# Side-chain replacements in a minibinder for a CheW-like protein

The starting design is a 75-residue minibinder that lays two helices against its target, a CheW-like domain-containing protein from Priestia.

Target sequence: MKMLQFNVGNNAYILPISHVRSIEKMHTITHVPRTFSYIKGVTNLRGVVTPLIDLRLRFGMKEKKYDSATRIVVVKGEEGEVGLIVDEAVDILDLDEQGIASSDDGSSYYVNGAVKREEQFLLALDVNKVLEQ

Starting binder sequence: RKKMSDKEVEPILKDMADALTKLYRENKKEGINVTISNFMGVFLFWFQYRFRDYEVNLKVVDKEFKKFEKELEKV

Predicted structure:
Amino acid sequence: MKMLQFNVGNNAYILPISHVRSIEKMHTITHVPRTFSYIKGVTNLRGVVTPLIDLRLRFGMKEKKYDSATRIVVVKGEEGEVGLIVDEAVDILDLDEQGIASSDDGSSYYVNGAVKREEQFLLALDVNKVLEQ
Amino acid sequence: RKKMSDKEVEPILKDMADALTKLYRENKKEGINVTISNFMGVFLFWFQYRFRDYEVNLKVVDKEFKKFEKELEKV
């Protein structure tokens, strides 16, 4: 099973590549009023206006200025595509889905599993929890 | 869940709709091919996040969504 690996803060995350519509460089963000700080606004991705969630802010981490490594990971939400702003898109891994251990130990609300690889935990992101209202 | 009155909900939805309508108009003016369906989805996304912890009158929400759609159709 192919997984996208990406970094947010000091953590490495994975999610199935089948849930990823695209990975984009940062684009101009248009602010939309009256919403939470982790919803940065919208951006236009080749004619598709896409709302953006800053994952650092969603996870309660310190905000970071966007740079050349910053990426938008576009995923499918219930009402259309949503862009997840991540610090870096790292690699595409081929992992056995059965090797992903369930994470009920309370390590993060947004994580539903983990894989240990080369002394590092790769946290299986629960996109539904991230996009949850 | 807290209940939110129509008087509290309507101006928030109007502000969101106005911002998105302005963006839609700007994109159309620049020749960028955006769709009403895309913007309706973005509006719904914003609604769900802003009002996640509240009970709101869904008839008011539906009215504002339909009004927003009509405004985009005029562009």

The binder's first helix follows the target loop from Thr30 to Arg34. Its second crosses strands bearing target Val49, Pro51, Ile53 and Val82 and reaches the end of the target chain. All structures and binding outcomes here are computed, not measured. Each mutant is made from, and compared with, the best design so far, called the template.

## Tyr49 to Gln

What happens when binder Tyr49, in the second helix, becomes Gln? Predicted binding is much stronger. Tyrosine lies against target Phe36, Tyr38, Ile39 and Leu131 through Gln133. Glutamine covers less surface, but keeps the Ile39 contact and a hydrogen bond to the Leu131 backbone while adding one to target Tyr38. A slimmer polar group may fit this spot more comfortably. Gln49 joins the template.

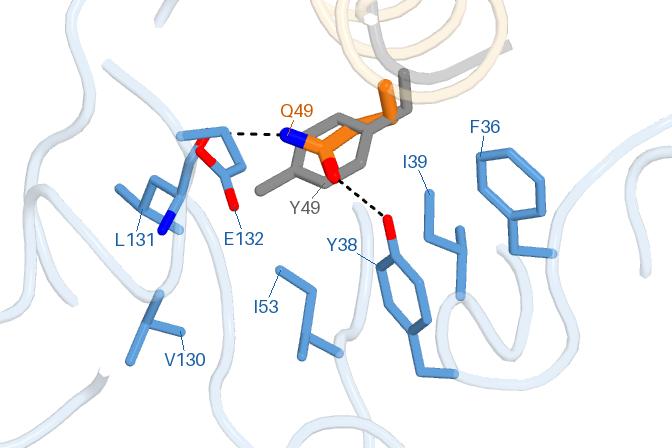
Tyr49 to Gln, with the old side chain gray, the new one orange and target residues, including Tyr38, Ile39 and Leu131, blue. Each close-up shows one of several predicted models, with close polar atoms joined by dashes; the discussion ignores those that don't recur across predictions.

## Met16 to Asp

How does Met16 to Asp, in the binder's first helix, fare? Computed binding goes down sharply. Methionine rests against target Arg34, whereas aspartate finds no steady partner, and binder Asp15 also stops packing against that arginine. A charge is probably costly where a nonpolar chain sat. Met16 stays.

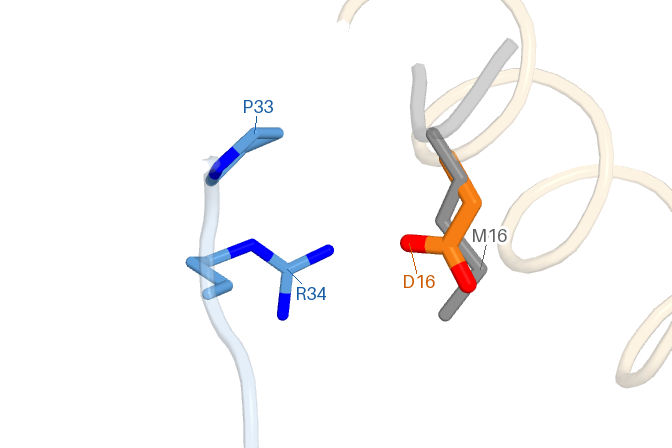
Met16 to Asp beside target Pro33 and Arg34.

## Gln48 to Lys

What does Gln48 to Lys do in the binder's second helix? This mutant comes out ahead in the prediction. Lysine preserves glutamine's contact with target Glu79 and adds salt bridges to both Glu78 and Glu79, suggesting that a positive charge suits this acidic loop. Lys48 is carried forward.

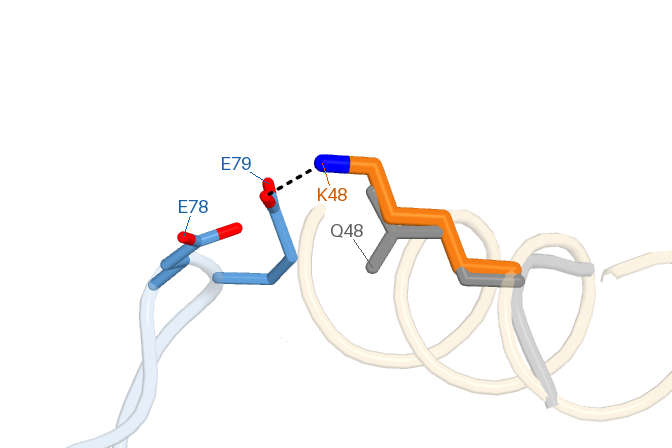
Gln48 to Lys with target Glu78 and Glu79.

## Arg52 to Gly

And Arg52 to Gly, in the binder loop after that helix? Predicted binding is weaker. Arginine sits near the like-charged target Arg58, but also touches target Phe36 and Glu132 and hydrogen-bonds to Tyr38. Glycine only grazes target Gln133. The lost contacts seem to outweigh any relief from repulsion, and Arg52 remains.

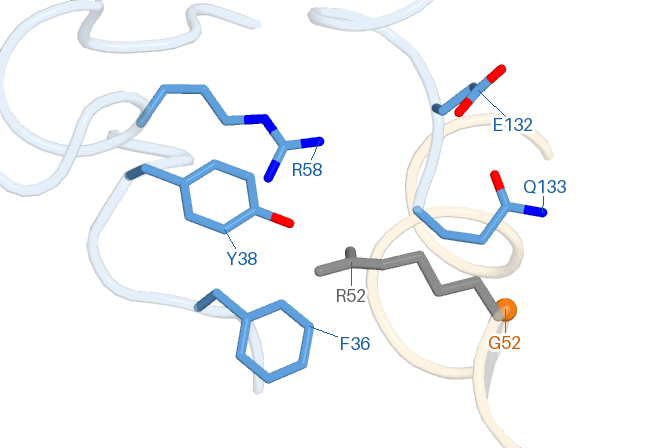
Arg52 to Gly among target Phe36, Tyr38, Arg58 and Glu132.

## Trp46 to Lys and Gln49 to Ala

What if binder Trp46 becomes Lys while Gln49 becomes Ala? The pair scores far below the template and is dropped. Lysine touches target Val32 and Thr35, as tryptophan does. Alanine cannot hydrogen-bond to the target's Leu131 backbone, and binder Arg52 loses its bond to target Tyr38. The missing bonds, a charge beside nonpolar Val32, or both could be responsible.

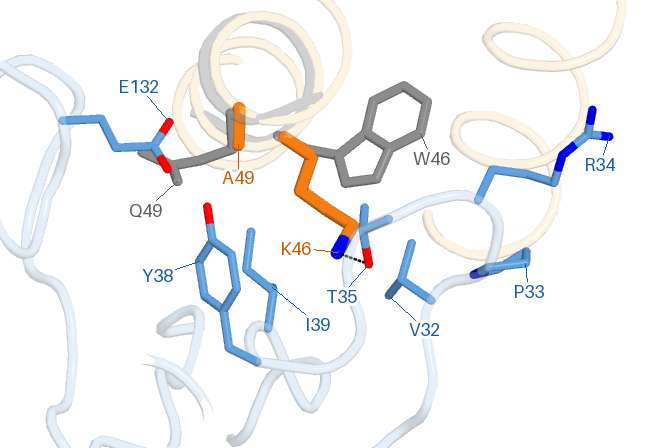
Trp46 to Lys and Gln49 to Ala near target Val32, Thr35, Tyr38 and Ile39.

## Asn38 to His

How does the binder's second helix respond to Asn38 to His? Computed binding falls steeply. Asparagine lies against target Val49 and hydrogen-bonds to its backbone. Histidine instead bonds to the backbone of target Gly47 and leans on Val48. Backbone groups have little freedom to adjust, so asparagine's exact reach may matter. The template is unchanged.

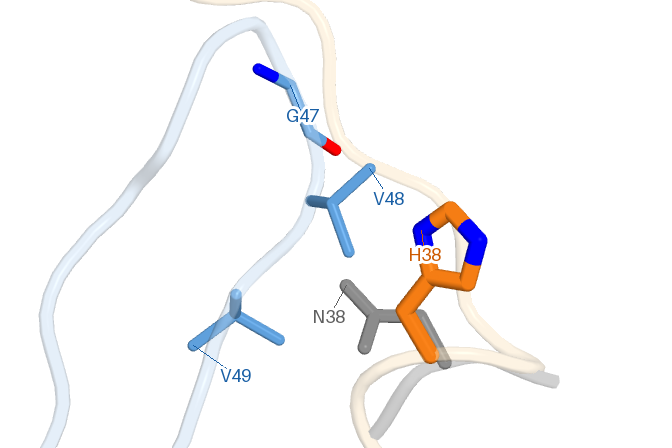
Asn38 to His alongside target Gly47, Val48 and Val49.

## Asn38 to Val

What about Asn38 to Val at the same binder position? It comes out far behind in the prediction. The complex cannot be modelled with confidence, leaving no contacts to interpret. Valine's side chain cannot form hydrogen bonds, which is consistent with a need for the bond to target Val49. Asn38 is kept.

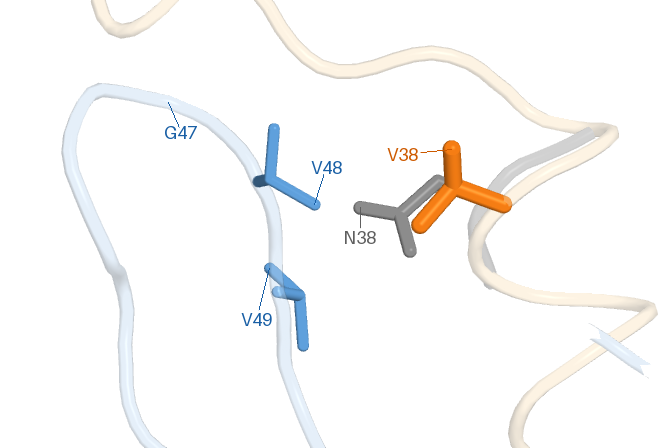
Asn38 to Val with target Gly47, Val48 and Val49.

## Asp15 to Glu

Does Asp15 to Glu, in the binder's first helix, change anything? Predicted binding is about the same. Both acids rest against target Arg34 and form a salt bridge with it. The longer glutamate also reaches target Pro33, without evident benefit, so Asp15 stays.

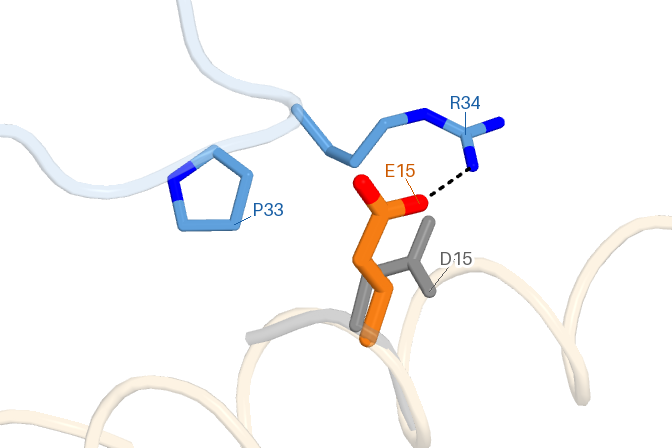
Asp15 to Glu next to target Pro33 and Arg34.

## Leu44 to Tyr

What comes of Leu44 to Tyr in the binder's second helix? The mutant scores level with the template. Either side chain lies against target Glu79, and the larger ring finds no additional partner. Leu44 is retained.

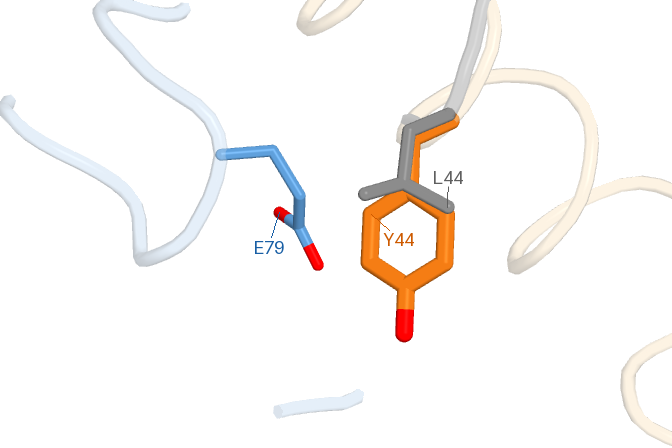
Leu44 to Tyr beside target Glu79.

## Phe45 to Leu

How does the binder's neighbouring replacement, Phe45 to Leu, turn out? Predicted binding is far weaker. The phenyl ring spans a nonpolar patch formed by target Pro51, Ile53 and Val82, while leucine reaches only Pro51. The smaller side chain probably leaves the patch poorly covered, and it is not adopted.

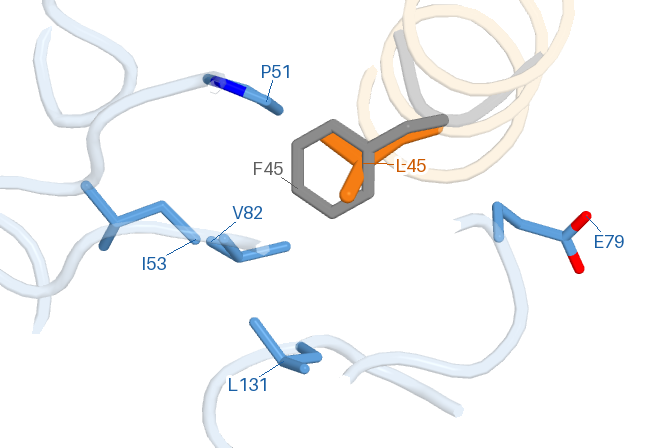
Phe45 to Leu with target Pro51, Ile53 and Val82.

## Phe45 to Met

What if binder Phe45 becomes Met instead? Computed binding again goes down a long way. Although flexible, methionine also holds only target Pro51 and loses Ile53 and Val82. Together, the two mutants suggest that this patch needs the breadth of a ring as well as hydrophobicity. Phe45 remains.

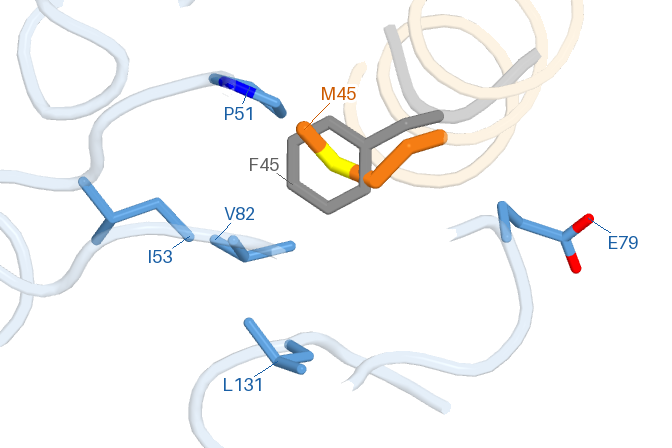
Phe45 to Met near target Pro51, Ile53 and Val82.

## Asn27 to Leu and Trp46 to Leu

What follows from Asn27 to Leu and Trp46 to Leu, one in each binder helix? The pair scores above the template. Leu27 gives up a hydrogen bond to target Asn44, and Leu46 keeps target Val32 but loses Thr35. Elsewhere, binder Leu20, Val34 and Phe45 gain contacts with target Val42, Gly47 and Glu79, respectively, while binder Lys48 loses its salt bridge to target Glu78. The helices may settle into a better overall fit, though neither replacement can be credited alone. Both enter the template.

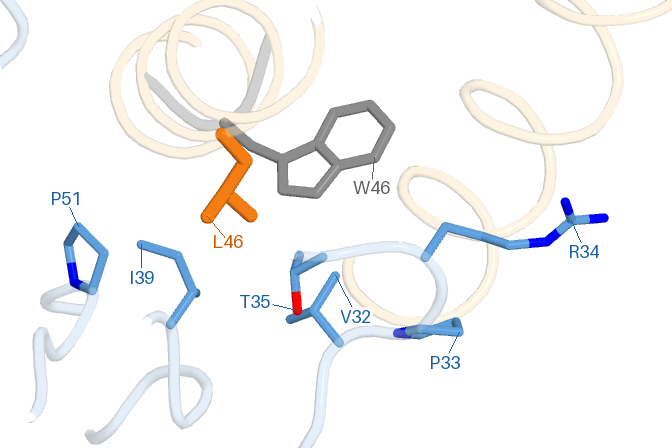
Trp46 to Leu among target Val32, Thr35, Ile39 and Pro51.

## Gly41 to Tyr and Leu44 to Asn

How do Gly41 to Tyr and Leu44 to Asn fare together in the binder's second helix? Computed binding hardly moves. Where glycine scarcely meets the target, tyrosine covers target Pro51 and Glu79 through Glu81, hydrogen-bonding to the Gly80 and Glu81 backbone. Asn44 swaps packing against target Glu79 for a hydrogen bond. However, binder Phe45 and Lys48 both lose some packing, which may offset the gains. Neither replacement is kept.

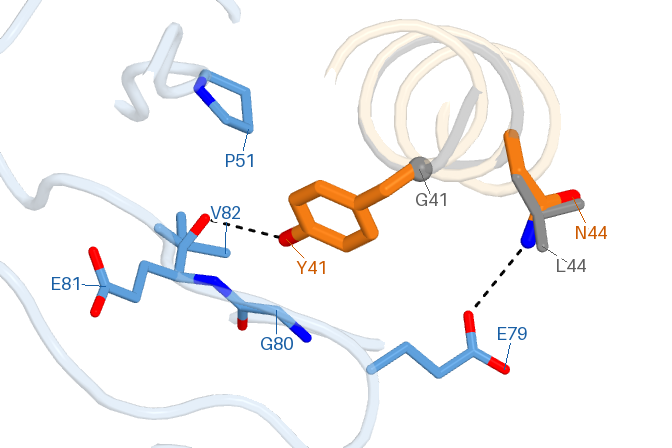
Gly41 to Tyr and Leu44 to Asn with target Pro51, Glu79, Gly80 and Glu81.

## Leu27 to Ile

What is the effect of Leu27 to Ile in the binder's first helix? The two come out about even in the prediction. Leucine brushes target Asn44 and Val49, and isoleucine sits more firmly against Asn44. That contact appears to count for little, and Leu27 stays.

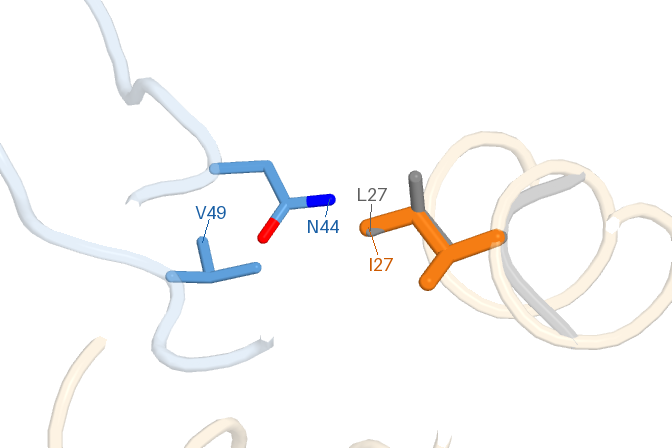
Leu27 to Ile near target Asn44 and Val49.

## Arg50 to Thr

Does Arg50 to Thr, late in the binder's second helix, make a difference? Predicted binding is essentially unchanged. Both residues hydrogen-bond to the backbone of target Arg34. Threonine loses the contact with target Phe36, but binder Arg52 picks it up, perhaps compensating. The template keeps Arg50.

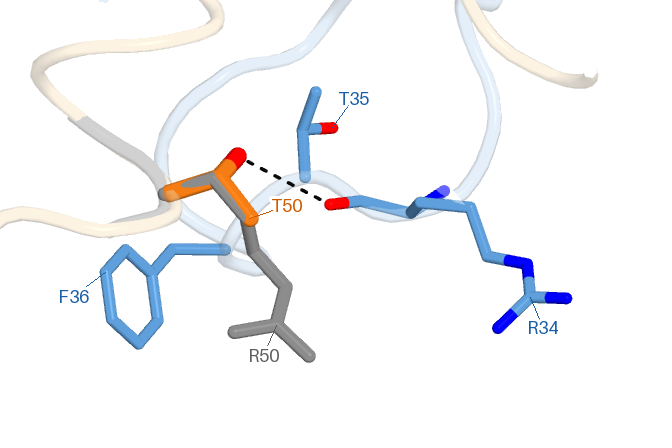
Arg50 to Thr alongside target Arg34, Thr35 and Phe36.

## Met16 to Leu and Phe39 to Leu

What happens when binder Met16 and Phe39 both become Leu? The mutant scores on a par with the template and is set aside. Methionine lies against target Val32 and Arg34, whereas Leu16 only skims that loop. Leu39 preserves the contact with target Val49, which binder Val34 now also touches. Nonpolar character may be enough at both positions, although the replacements are not tested separately.

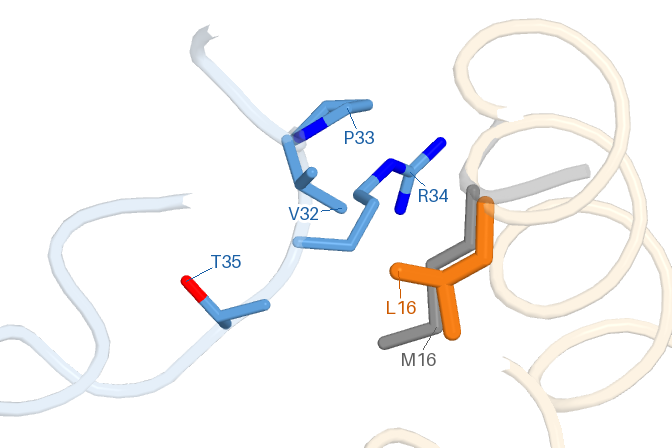
Met16 to Leu beside target Val32, Pro33, Arg34 and Thr35.

## Asp15 to Glu on the updated template

How does binder Asp15 to Glu behave with Leu27 and Leu46 in place? Computed binding again holds steady. Packing and the salt bridge with target Arg34 persist, suggesting that either length of acid serves. Asp15 is retained.

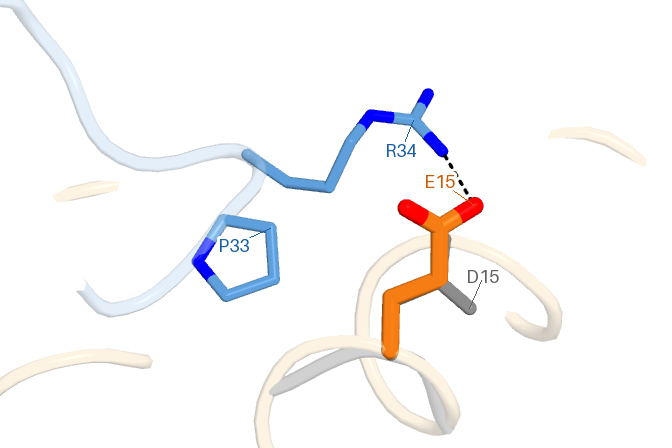
Asp15 to Glu with target Pro33 and Arg34.

## Met16 to Asp on the updated template

And binder Met16 to Asp in this setting? It comes out behind in the prediction. Aspartate trades methionine's packing against target Val32 and Arg34 for glancing contact with Val32 and Pro33. Binder Lys48 regains its salt bridge to target Glu78, among other shifts, but these apparently do not repay the loss of a nonpolar side chain. Met16 stays.

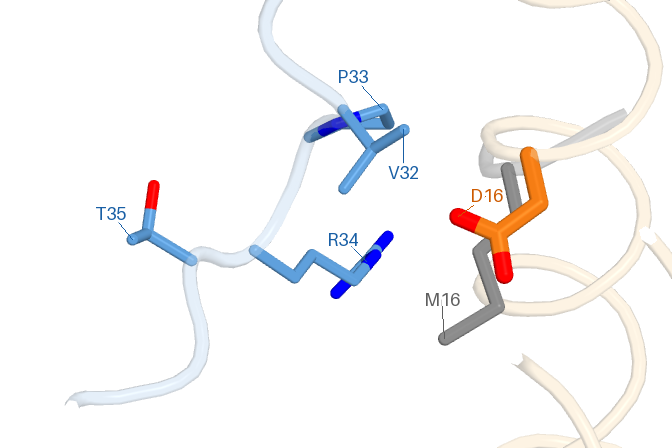
Met16 to Asp near target Val32, Pro33 and Arg34.

## What the predictions favor

The best design overall carries Asn27 to Leu, Trp46 to Leu, Gln48 to Lys and Tyr49 to Gln. Its predicted binding is far stronger than the starting design's, and its interface is modelled with confidence.

Final binder sequence: RKKMSDKEVEPILKDMADALTKLYRELKKEGINVTISNFMGVFLFLFKQRFRDYEVNLKVVDKEFKKFEKELEKV

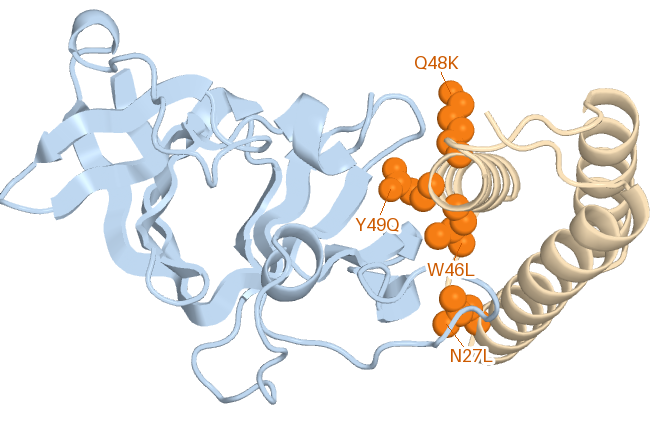
The whole final complex, with the target pale blue, the binder pale orange and side chains that differ from the start as orange spheres.

On the target's strands, the predictions favor two binder anchors: Asn38, hydrogen-bonded to the backbone of target Val49, and aromatic Phe45, covering target Pro51, Ile53 and Val82. Further along the binder, they favor positive Lys48 beside target Glu79, polar Gln49 bonding to target Tyr38 and the Leu131 backbone, and long Arg52 also reaching Tyr38.

Along the target loop around Arg34, the preferred pattern is an acid at binder position 15 and a nonpolar chain at 16. Leucines at binder positions 27 and 46 are favored as a pair, while 44 and 50 tolerate the alternatives tried.

The binder replacements to avoid are Asp at 16, His or Val at 38, Leu or Met at 45, Gly at 52, and Lys46 combined with Ala49. Added contacts alone do not reliably strengthen predicted binding, which appears to depend more on matching each side chain's shape and chemistry to the surface it faces.